# Tuning an antibody against a helix-turn-helix regulator

The target was a helix-turn-helix transcriptional regulator from Bacillales: MKRNWLEDIRKQRGMTQQEVADKSGMTRPHYTMIEIGARDPSVSVAMKIAKTLGFRWTKFFEEKGNGSKQLVN

The starting antibody Fv, with heavy (HC) and light (LC) chains each numbered sequentially: VH: QVQLVQSGGGLVQPGGSLRVSCAASGFTLSDYFMDWVRQAPGKGFEWVGRSLNKKNNFTTEYAASVRGRFTISRHTSEDLLYLELNTVKTEDTAVYFCARLTYEKTPSGTTTGFHLIWGQGTMVTVSS VL: DIQMTQSPSSVSASVGDRVIITCRASQGISNFLAWYQQKPGRAPRLLIYDASNLQSGVPSRFSGRGSGTEFTLTINSLQPEDFATYYCQQDFSSSYTFGGGTKVEIK

Predicted structure:
């Protein structure tokens, strides 16, 4: 599943995929595969991207059910 | 009803080994990232390491202070979390907490930030 | 690792006093900071998440503010049950770090 939220954040910061990749210490194709949802990042990779773009690293893992299951009220 | 119940601990000599355990009540342990955090007597907290959830292959990561000496693992049943302390030093003396990394949705549908739900803690004393 | 510097290390206060605790990060951490309360022999209790949001069940006399590198926890009108040690914790990095703690004691 494409990570539209990640593309939106990147564009909001005015950065190209190449710029994010360079600042995150990875190749542009690697970053692109993560953004389009073709590859899942490790925690280390997630943290580097999150630091570059200014968001919480755990956001990459919400889509895999990490964190809390919703409590019934 | 969500609880983390810890066991193990005790006295160990420098250079020795010890295992502490953490069990879940009220949730499926394998669905969650699980952390270990320690608190030396009279001191603050130090993050020790993490096991990711089953969907992330239970991959582990460690603080530099314990990397190569401590191992986080899960029982084959996936219902117990372990911290194995090897080649222990006196500075490893601490209360060890397991913690569930979590967020919650409110009735309005907003989410809290991620935070830890803590077990009761298990004392490990490294004494020569 | 991101260093979290917490001050003061202790405070002597009376019931009804206003207490302010400061936490500084060695680099920008946005608002990715939590405040915990710990009483002797117990696990920490979450008070504030995301720097300023009050956790459910925490009295409104607790408040947090800040972003970037400087954060404060304020206890308005200290109560007997508030004598405890308070810790900040950053979750900007996957390697969590905590402040050194502030012990709030009865004067």
């Amino acid at each position: 599943m494409k990570r539209n939220w990640l593309e939106d954040i990147r564009k909001q910061r005015g950065m190209t995929q190449q710029e994010v990749a360079d600042k995150s210490g990875m190749t542009r194709p690697h970053y692109t595969m993560i953004e389009i949802g073709a590859r899942d990042p490790s925690v280390s990779v997630a943290m580097k991207i999150a630091k570059t773009l200014g968001f919480r690293w755990t956001k990459f893992f919400e889509e895999k059910g990490n964190g809390s299951k919703q409590l019934v009220n | 009803q969500v609880q983390l119940v810890q066991s193990g601990g005790g006295l160990v000599q420098p250079g020795g080994s010890l295992r502490v355990s953490c069990a879940a009540s009220g949730f499926t342990l394998s669905d969650y990232f699980m952390d270990w955090v320690r608190q030396a007597p009279g001191k603050g907290f130090e993050w020790v390491g993490r096991s990711l959830n089953k969907k992330n292959n239970f991959t582990t990561e460690y603080a530099a202070s314990v990397r190569g000496r401590f191992t986080i693992s899960r029982h084959t049943s996936e219902d117990l979390l372990y911290l194995e302390l090897n080649t222990v030093k006196t500075e490893d003396t601490a209360v060890y907490f397991c913690a569930r990394l979590t967020y919650e949705k409110t009735p309005s549908g907003t989410t809290t930030g991620f935070h830890l739900i803590w077990g009761q803690g298990t004392m490990v004393t490294v004494s020569s | 690792d991101i260093q979290m510097t917490q001050s003061p290390s202790s405070v002597s206060a009376s019931v009804g006093d206003r207490v302010i605790i400061t936490c500084r990060a060695s680099q920008g951490i946005s608002n990715f900071l939590a405040w915990y309360q710990q009483k002797p022999g117990r696990a920490p209790r979450l008070l504030i998440y995301d720097a300023s949001n009050l956790q459910s069940g925490v009295p409104s006399r607790f408040s947090g503010r800040g972003s970037g590198t400087e954060f404060t926890l304020t206890i308005n009108s200290l109560q007997p049950e508030d004598f405890a040690t308070y810790y900040c914790q950053q979750d900007f990095s996957s390697s969590y770090t905590f402040g050194g703690g502030t012990k709030v004691e009865i004067k």

All structures and effects on binding described here were predicted by a model, not measured.

## The loops around target W57 and the C-terminal tail

In the first trial, modeling suggested that the antibody retained its affinity upon HC D31→A. The aspartate only grazed target N66, and alanine grazed target N66 and L71, so the negative charge apparently contributed little. The parent sequence, the best design so far, stayed unchanged.

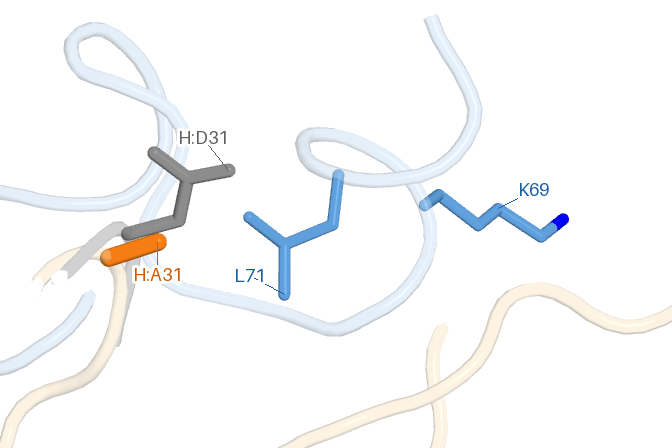
HC D31→A near target K69 and L71, with the old side chain gray, the new one orange and target residues blue. Dashes in these pictures mark polar contacts in a single prediction; only those that persist from model to model count as bonds in the text.

Predicted binding moved downward after LC Y96→H. The tyrosine had made only light contact with target W57, but with histidine the model could not place the antibody reliably. A smaller, more polar ring may suit this spot less well.

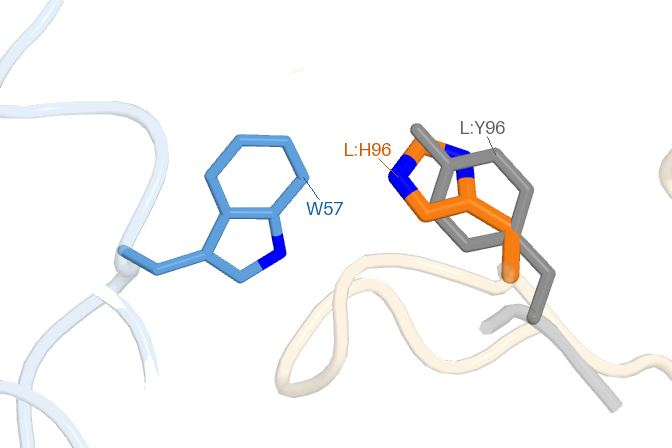
LC Y96→H beside target W57.

The HC T106→H variant was expected to bind about as well as the parent sequence. Threonine had brushed target Q70, whereas histidine and its neighbor HC P107 rested against target L71. These added contacts with the tail brought no evident benefit.

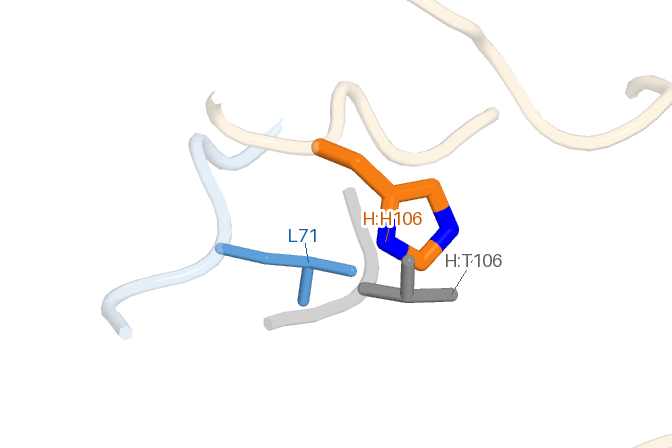
HC T106→H near target L71, with the old binder overlaid on the new pose.

Modeling suggested a loss of affinity when HC Y32→I, LC D50→S and LC Y96→F were combined. The original residues had, respectively, packed against target G67 and S68, formed a salt bridge with target R56, and skimmed target W57. Losing the charge pair was a plausible cost, but the variant had no dependable pose and the mutations could not be judged separately.

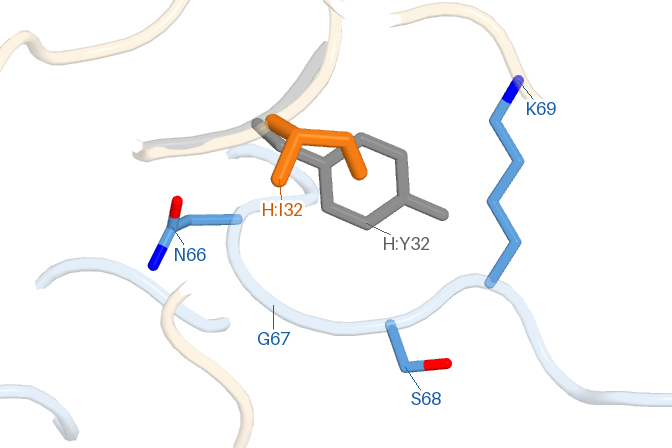
HC Y32→I overlaid on the earlier pose, near target N66, G67, S68 and K69.

## CDR-H3 and the target surface from R56 to E63

Per the model, binding moved upward after HC F114→W. Phenylalanine had lain against target R56 and T58. In a shifted pose, tryptophan covered target T58, F61 and E62 and hydrogen-bonded to E62, suggesting that both its broader ring and its NH donor suited this helix. HC Y103 also gained a hydrogen bond to the target E63 backbone, while HC K55 left target K64. This variant became the parent sequence.

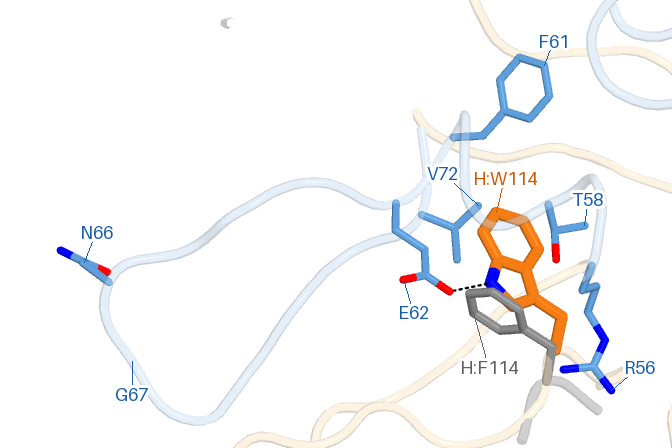
HC F114→W among target R56, T58, F61 and E62.

All told, the LC N31→D variant was predicted to bind much as before. Both side chains sat at the fringe of target R56, and the added negative charge formed no salt bridge with it.

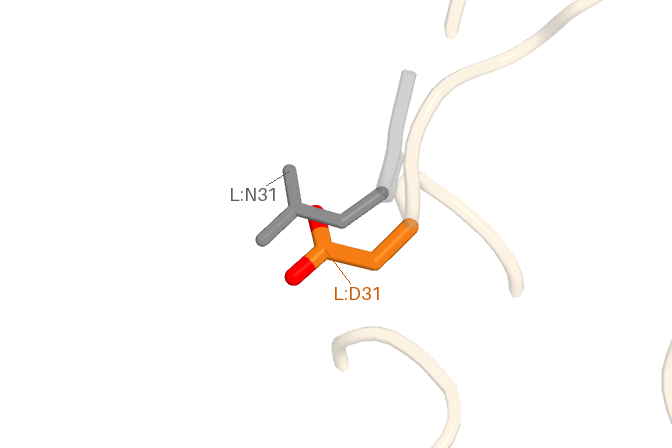
LC N31→D, with no target residue close enough to draw.

The antibody lost modeled affinity upon HC L101→V. Leucine had just reached target W57, while the shorter valine made no lasting contact. The pose shifted, bringing HC N56 against target F61 but breaking the hydrogen bonds from HC W114 and Y103 to target E62 and E63. Leucine may therefore have helped position the loop.

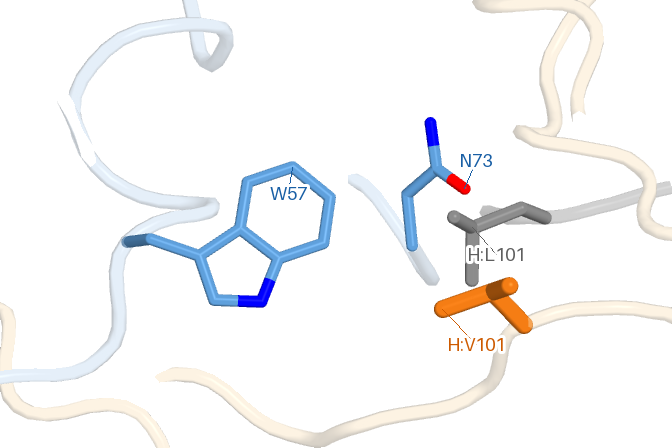
HC L101→V with target W57 and N73.

Computed binding fell sharply after HC F33→R, HC N56→L and LC F92→L, and no reliable pose emerged. HC F33 had packed against target W57 and F61, whereas the other two residues made only glancing contacts. Putting a charge against that aromatic patch was a likely problem, though the trial did not isolate it.

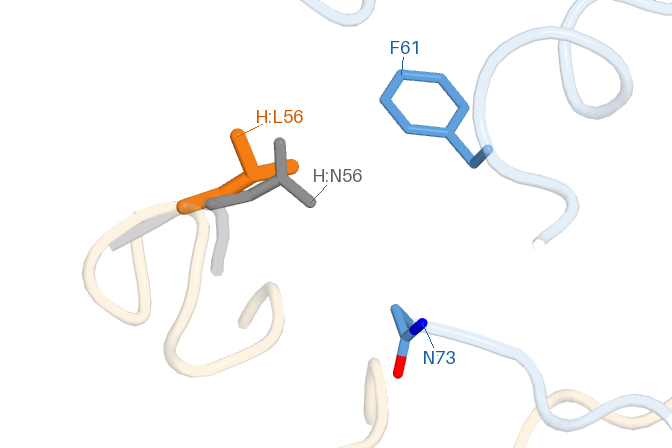
HC N56→L overlaid on the earlier pose, near target F61 and N73.

The HC K105→Y variant showed essentially unchanged predicted binding. Lysine had no stable partner, while tyrosine formed backbone-to-backbone hydrogen bonds with target K69 and L71, and HC E104 settled against target K69. Again, extra contact with the tail did not pay off.

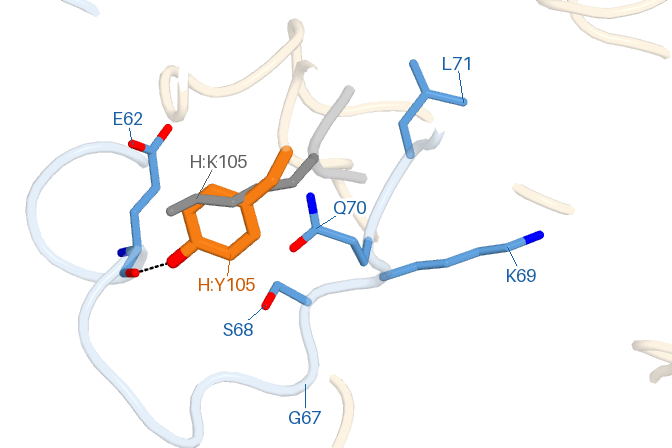
HC K105→Y alongside target K69, Q70 and L71.

Modeling suggested that HC W114→L cost affinity. Leucine touched target R56 and T58 but gave up the packing on target F61 and E62, and its side chain could not donate a hydrogen bond. In the shifted pose, HC Y103 lost its bond to target E63, and new contacts between HC F33 and target N66 evidently did not compensate.

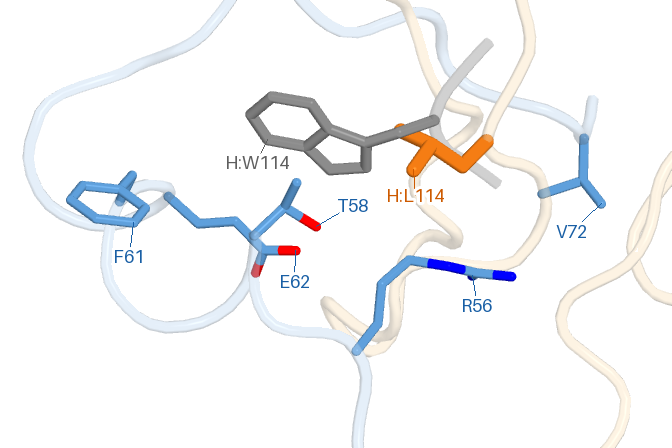
HC W114→L among target R56, T58, F61 and E62.

Predicted binding also moved downward after HC W114→S. Serine kept no steady hold on the target, and the bond from HC Y103 to target E63 disappeared again, although HC T112 gained a backbone hydrogen bond to target R56. A small polar group seemed no substitute for tryptophan's reach.

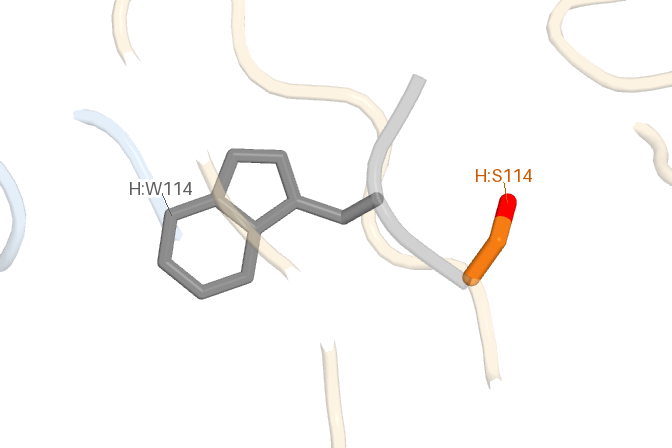
HC W114→S, with the old binder overlaid on the new pose and no target residue close enough to draw.

A variant combining HC T102→H, HC G113→A and LC Y96→F was expected to bind more weakly. The replaced residues had only brushed target V72, R56 and W57, respectively, and the new complex could not be modeled with confidence. The contacts did not explain the loss.

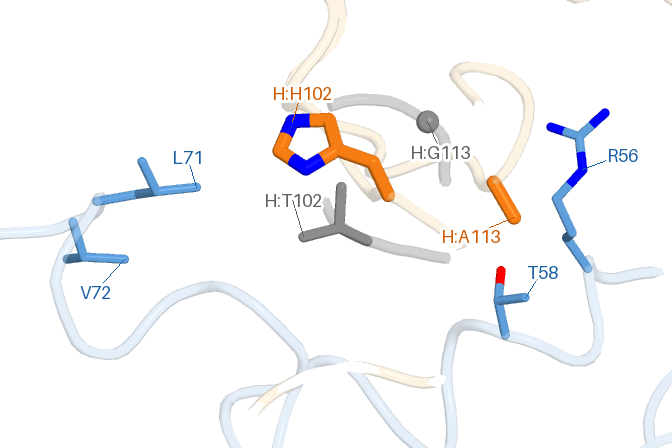
HC T102→H and HC G113→A with target R56, T58, L71 and V72.

Modeling suggested a gain in affinity from HC D31→N, HC Y103→R and LC F92→I together. HC position 31 had no steady contact before or after. Arginine kept the tyrosine's packing on target E62, a favorable charge match, but lost its contacts with target E63 and Q70. LC I92 replaced loose contacts with a backbone-to-backbone hydrogen bond to target W57, and HC N56 met target F61 as the pose shifted. No single mutation could take the credit, and all three entered the parent sequence.

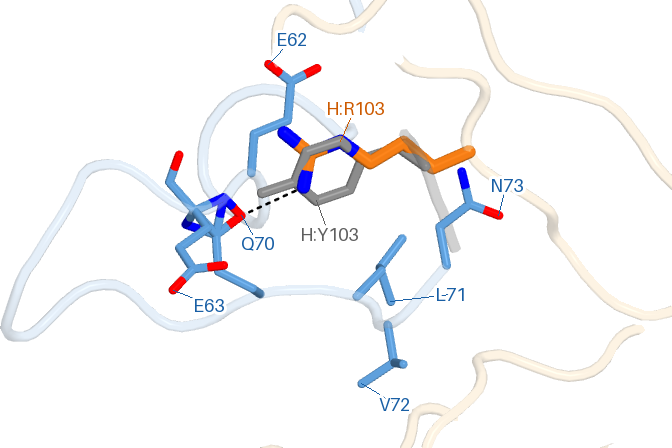
HC Y103→R near target E62, E63 and Q70.

## CDR-H1, CDR-H2 and the target surface around V43

Per the model, binding dropped steeply after HC Y32→Q, leaving no trustworthy pose. The tyrosine had no persistent target contact in this parent sequence, so direct contacts offered no explanation. Its ring may have supported the antibody's own loops.

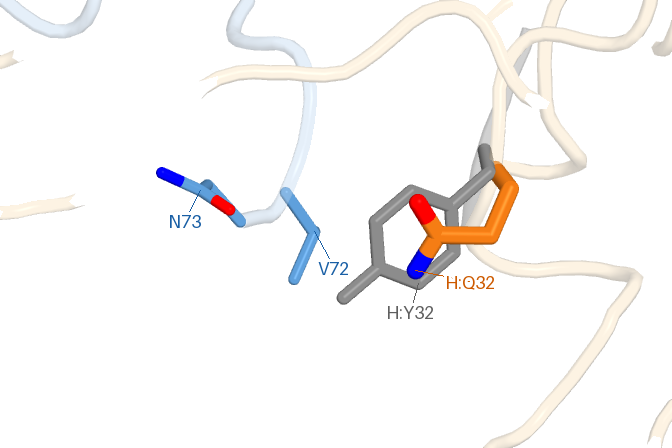
HC Y32→Q overlaid on the earlier pose, near target V72 and N73.

The HC N56→W variant was predicted to bind more strongly. Asparagine had rested on target F61 alone, whereas tryptophan spanned target V43 and F61, probably a better match for these nonpolar side chains. The pose shifted, bringing HC L52 onto target W57 and HC T59 onto target V43. HC T111 lost a hydrogen bond to target E62, and LC F32 left target F55. The mutation was carried forward.

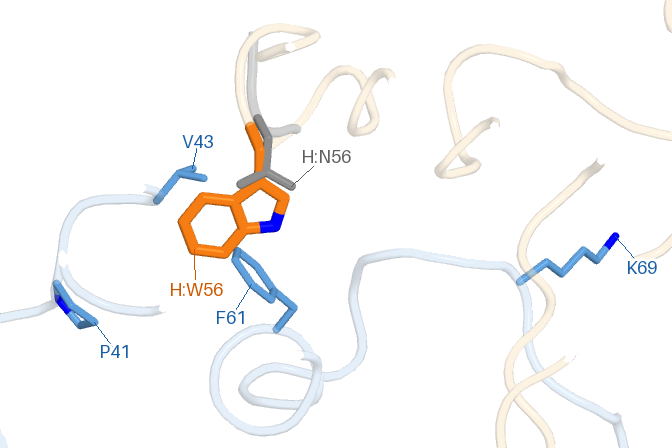
HC N56→W beside target P41, V43 and F61.

## Where CDR-L3 meets the heavy chain

Modeling suggested a large loss of affinity upon HC G113→D, HC W114→Q and LC Y96→W. Neither new HC residue held the target, so the hydrogen bonds from HC W114 to target T58 and E62 vanished, as did the one from LC Y96 to target W57. HC F33 and R50 also left target W57, and CDR-L1 instead met target W5, Q12 and R13. Together, the mutations appeared to dislodge the antibody from its site.

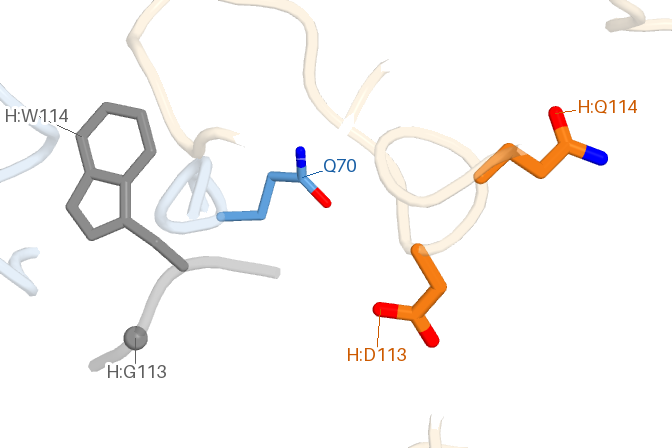
HC W114→Q and HC G113→D near target Q70, with the old binder overlaid on the new pose.

Computed binding moved downward after LC S93→Y. Serine had grazed target W57, and tyrosine found new packing on target M47 and K51. However, the pose shifted, pulling HC L52 off target W57 and F61 and HC T59 off target V43. The local gain seemingly cost more valuable contacts elsewhere.

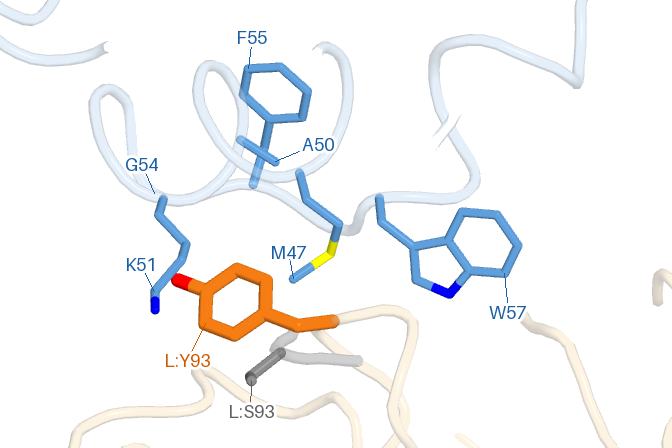
LC S93→Y near target M47, K51 and W57.

All told, the variant with HC R50→W, HC N53→T and LC Y96→R was predicted to bind far more weakly. HC W50 kept the contact with target W57 and added target V43, while HC T53 only skimmed target F61. LC R96 lost the tyrosine's packing and hydrogen bond with target W57. In the shifted pose, HC F33 left target F61, and HC L52 left target V43 and W57. This disruption probably outweighed the new contacts, though no one mutation could be blamed.

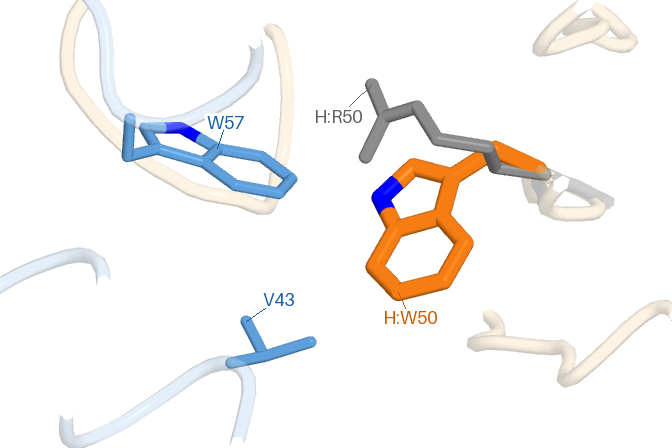
HC R50→W beside target V43 and W57, with the old binder overlaid on the new pose.

## The whole interface

The best design carried HC D31→N, N56→W, Y103→R and F114→W, plus LC F92→I. It was predicted to bind far better than the starting antibody, with moderate confidence in the modeled interface.

Its sequence was: VH: QVQLVQSGGGLVQPGGSLRVSCAASGFTLSNYFMDWVRQAPGKGFEWVGRSLNKKWNFTTEYAASVRGRFTISRHTSEDLLYLELNTVKTEDTAVYFCARLTREKTPSGTTTGWHLIWGQGTMVTVSS VL: DIQMTQSPSSVSASVGDRVIITCRASQGISNFLAWYQQKPGRAPRLLIYDASNLQSGVPSRFSGRGSGTEFTLTINSLQPEDFATYYCQQDISSSYTFGGGTKVEIK

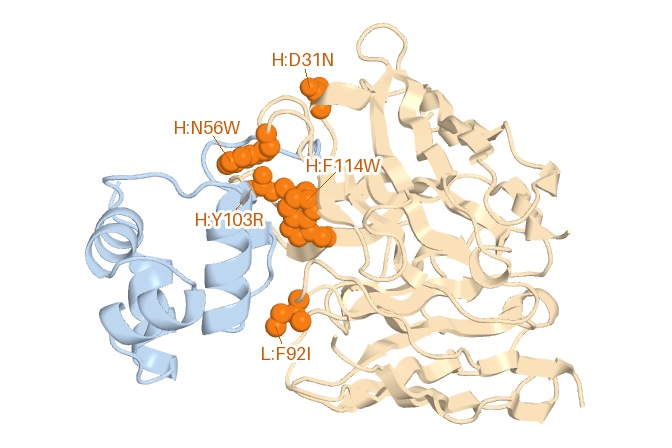
The final complex, with the target pale blue, the binder pale orange and side chains that differ from the start as orange spheres.

The predictions favored aromatic and nonpolar cover for target V43, W57 and F61, supplied by HC F33, L52, W56 and L101. At HC 114 they favored tryptophan over phenylalanine, leucine or serine, probably because it could both pack and hydrogen-bond around target T58 and E62.

Polar contacts completed the modeled site. The acidic LC D50 and D91 paired with target R56, and HC R103 lay against target E62 and bonded to its backbone. LC Y96 and the backbone of LC I92 hydrogen-bonded to target W57.

The predictions argued against shrinking HC L101 or W114, adding bulk at LC 93, or replacing the tyrosines at HC 32 and LC 96, even when they seemed to touch little. Extra contacts with the target's tail made little difference. What the model favored was fuller coverage of the hydrophobic patch with the surrounding charge pairs kept intact.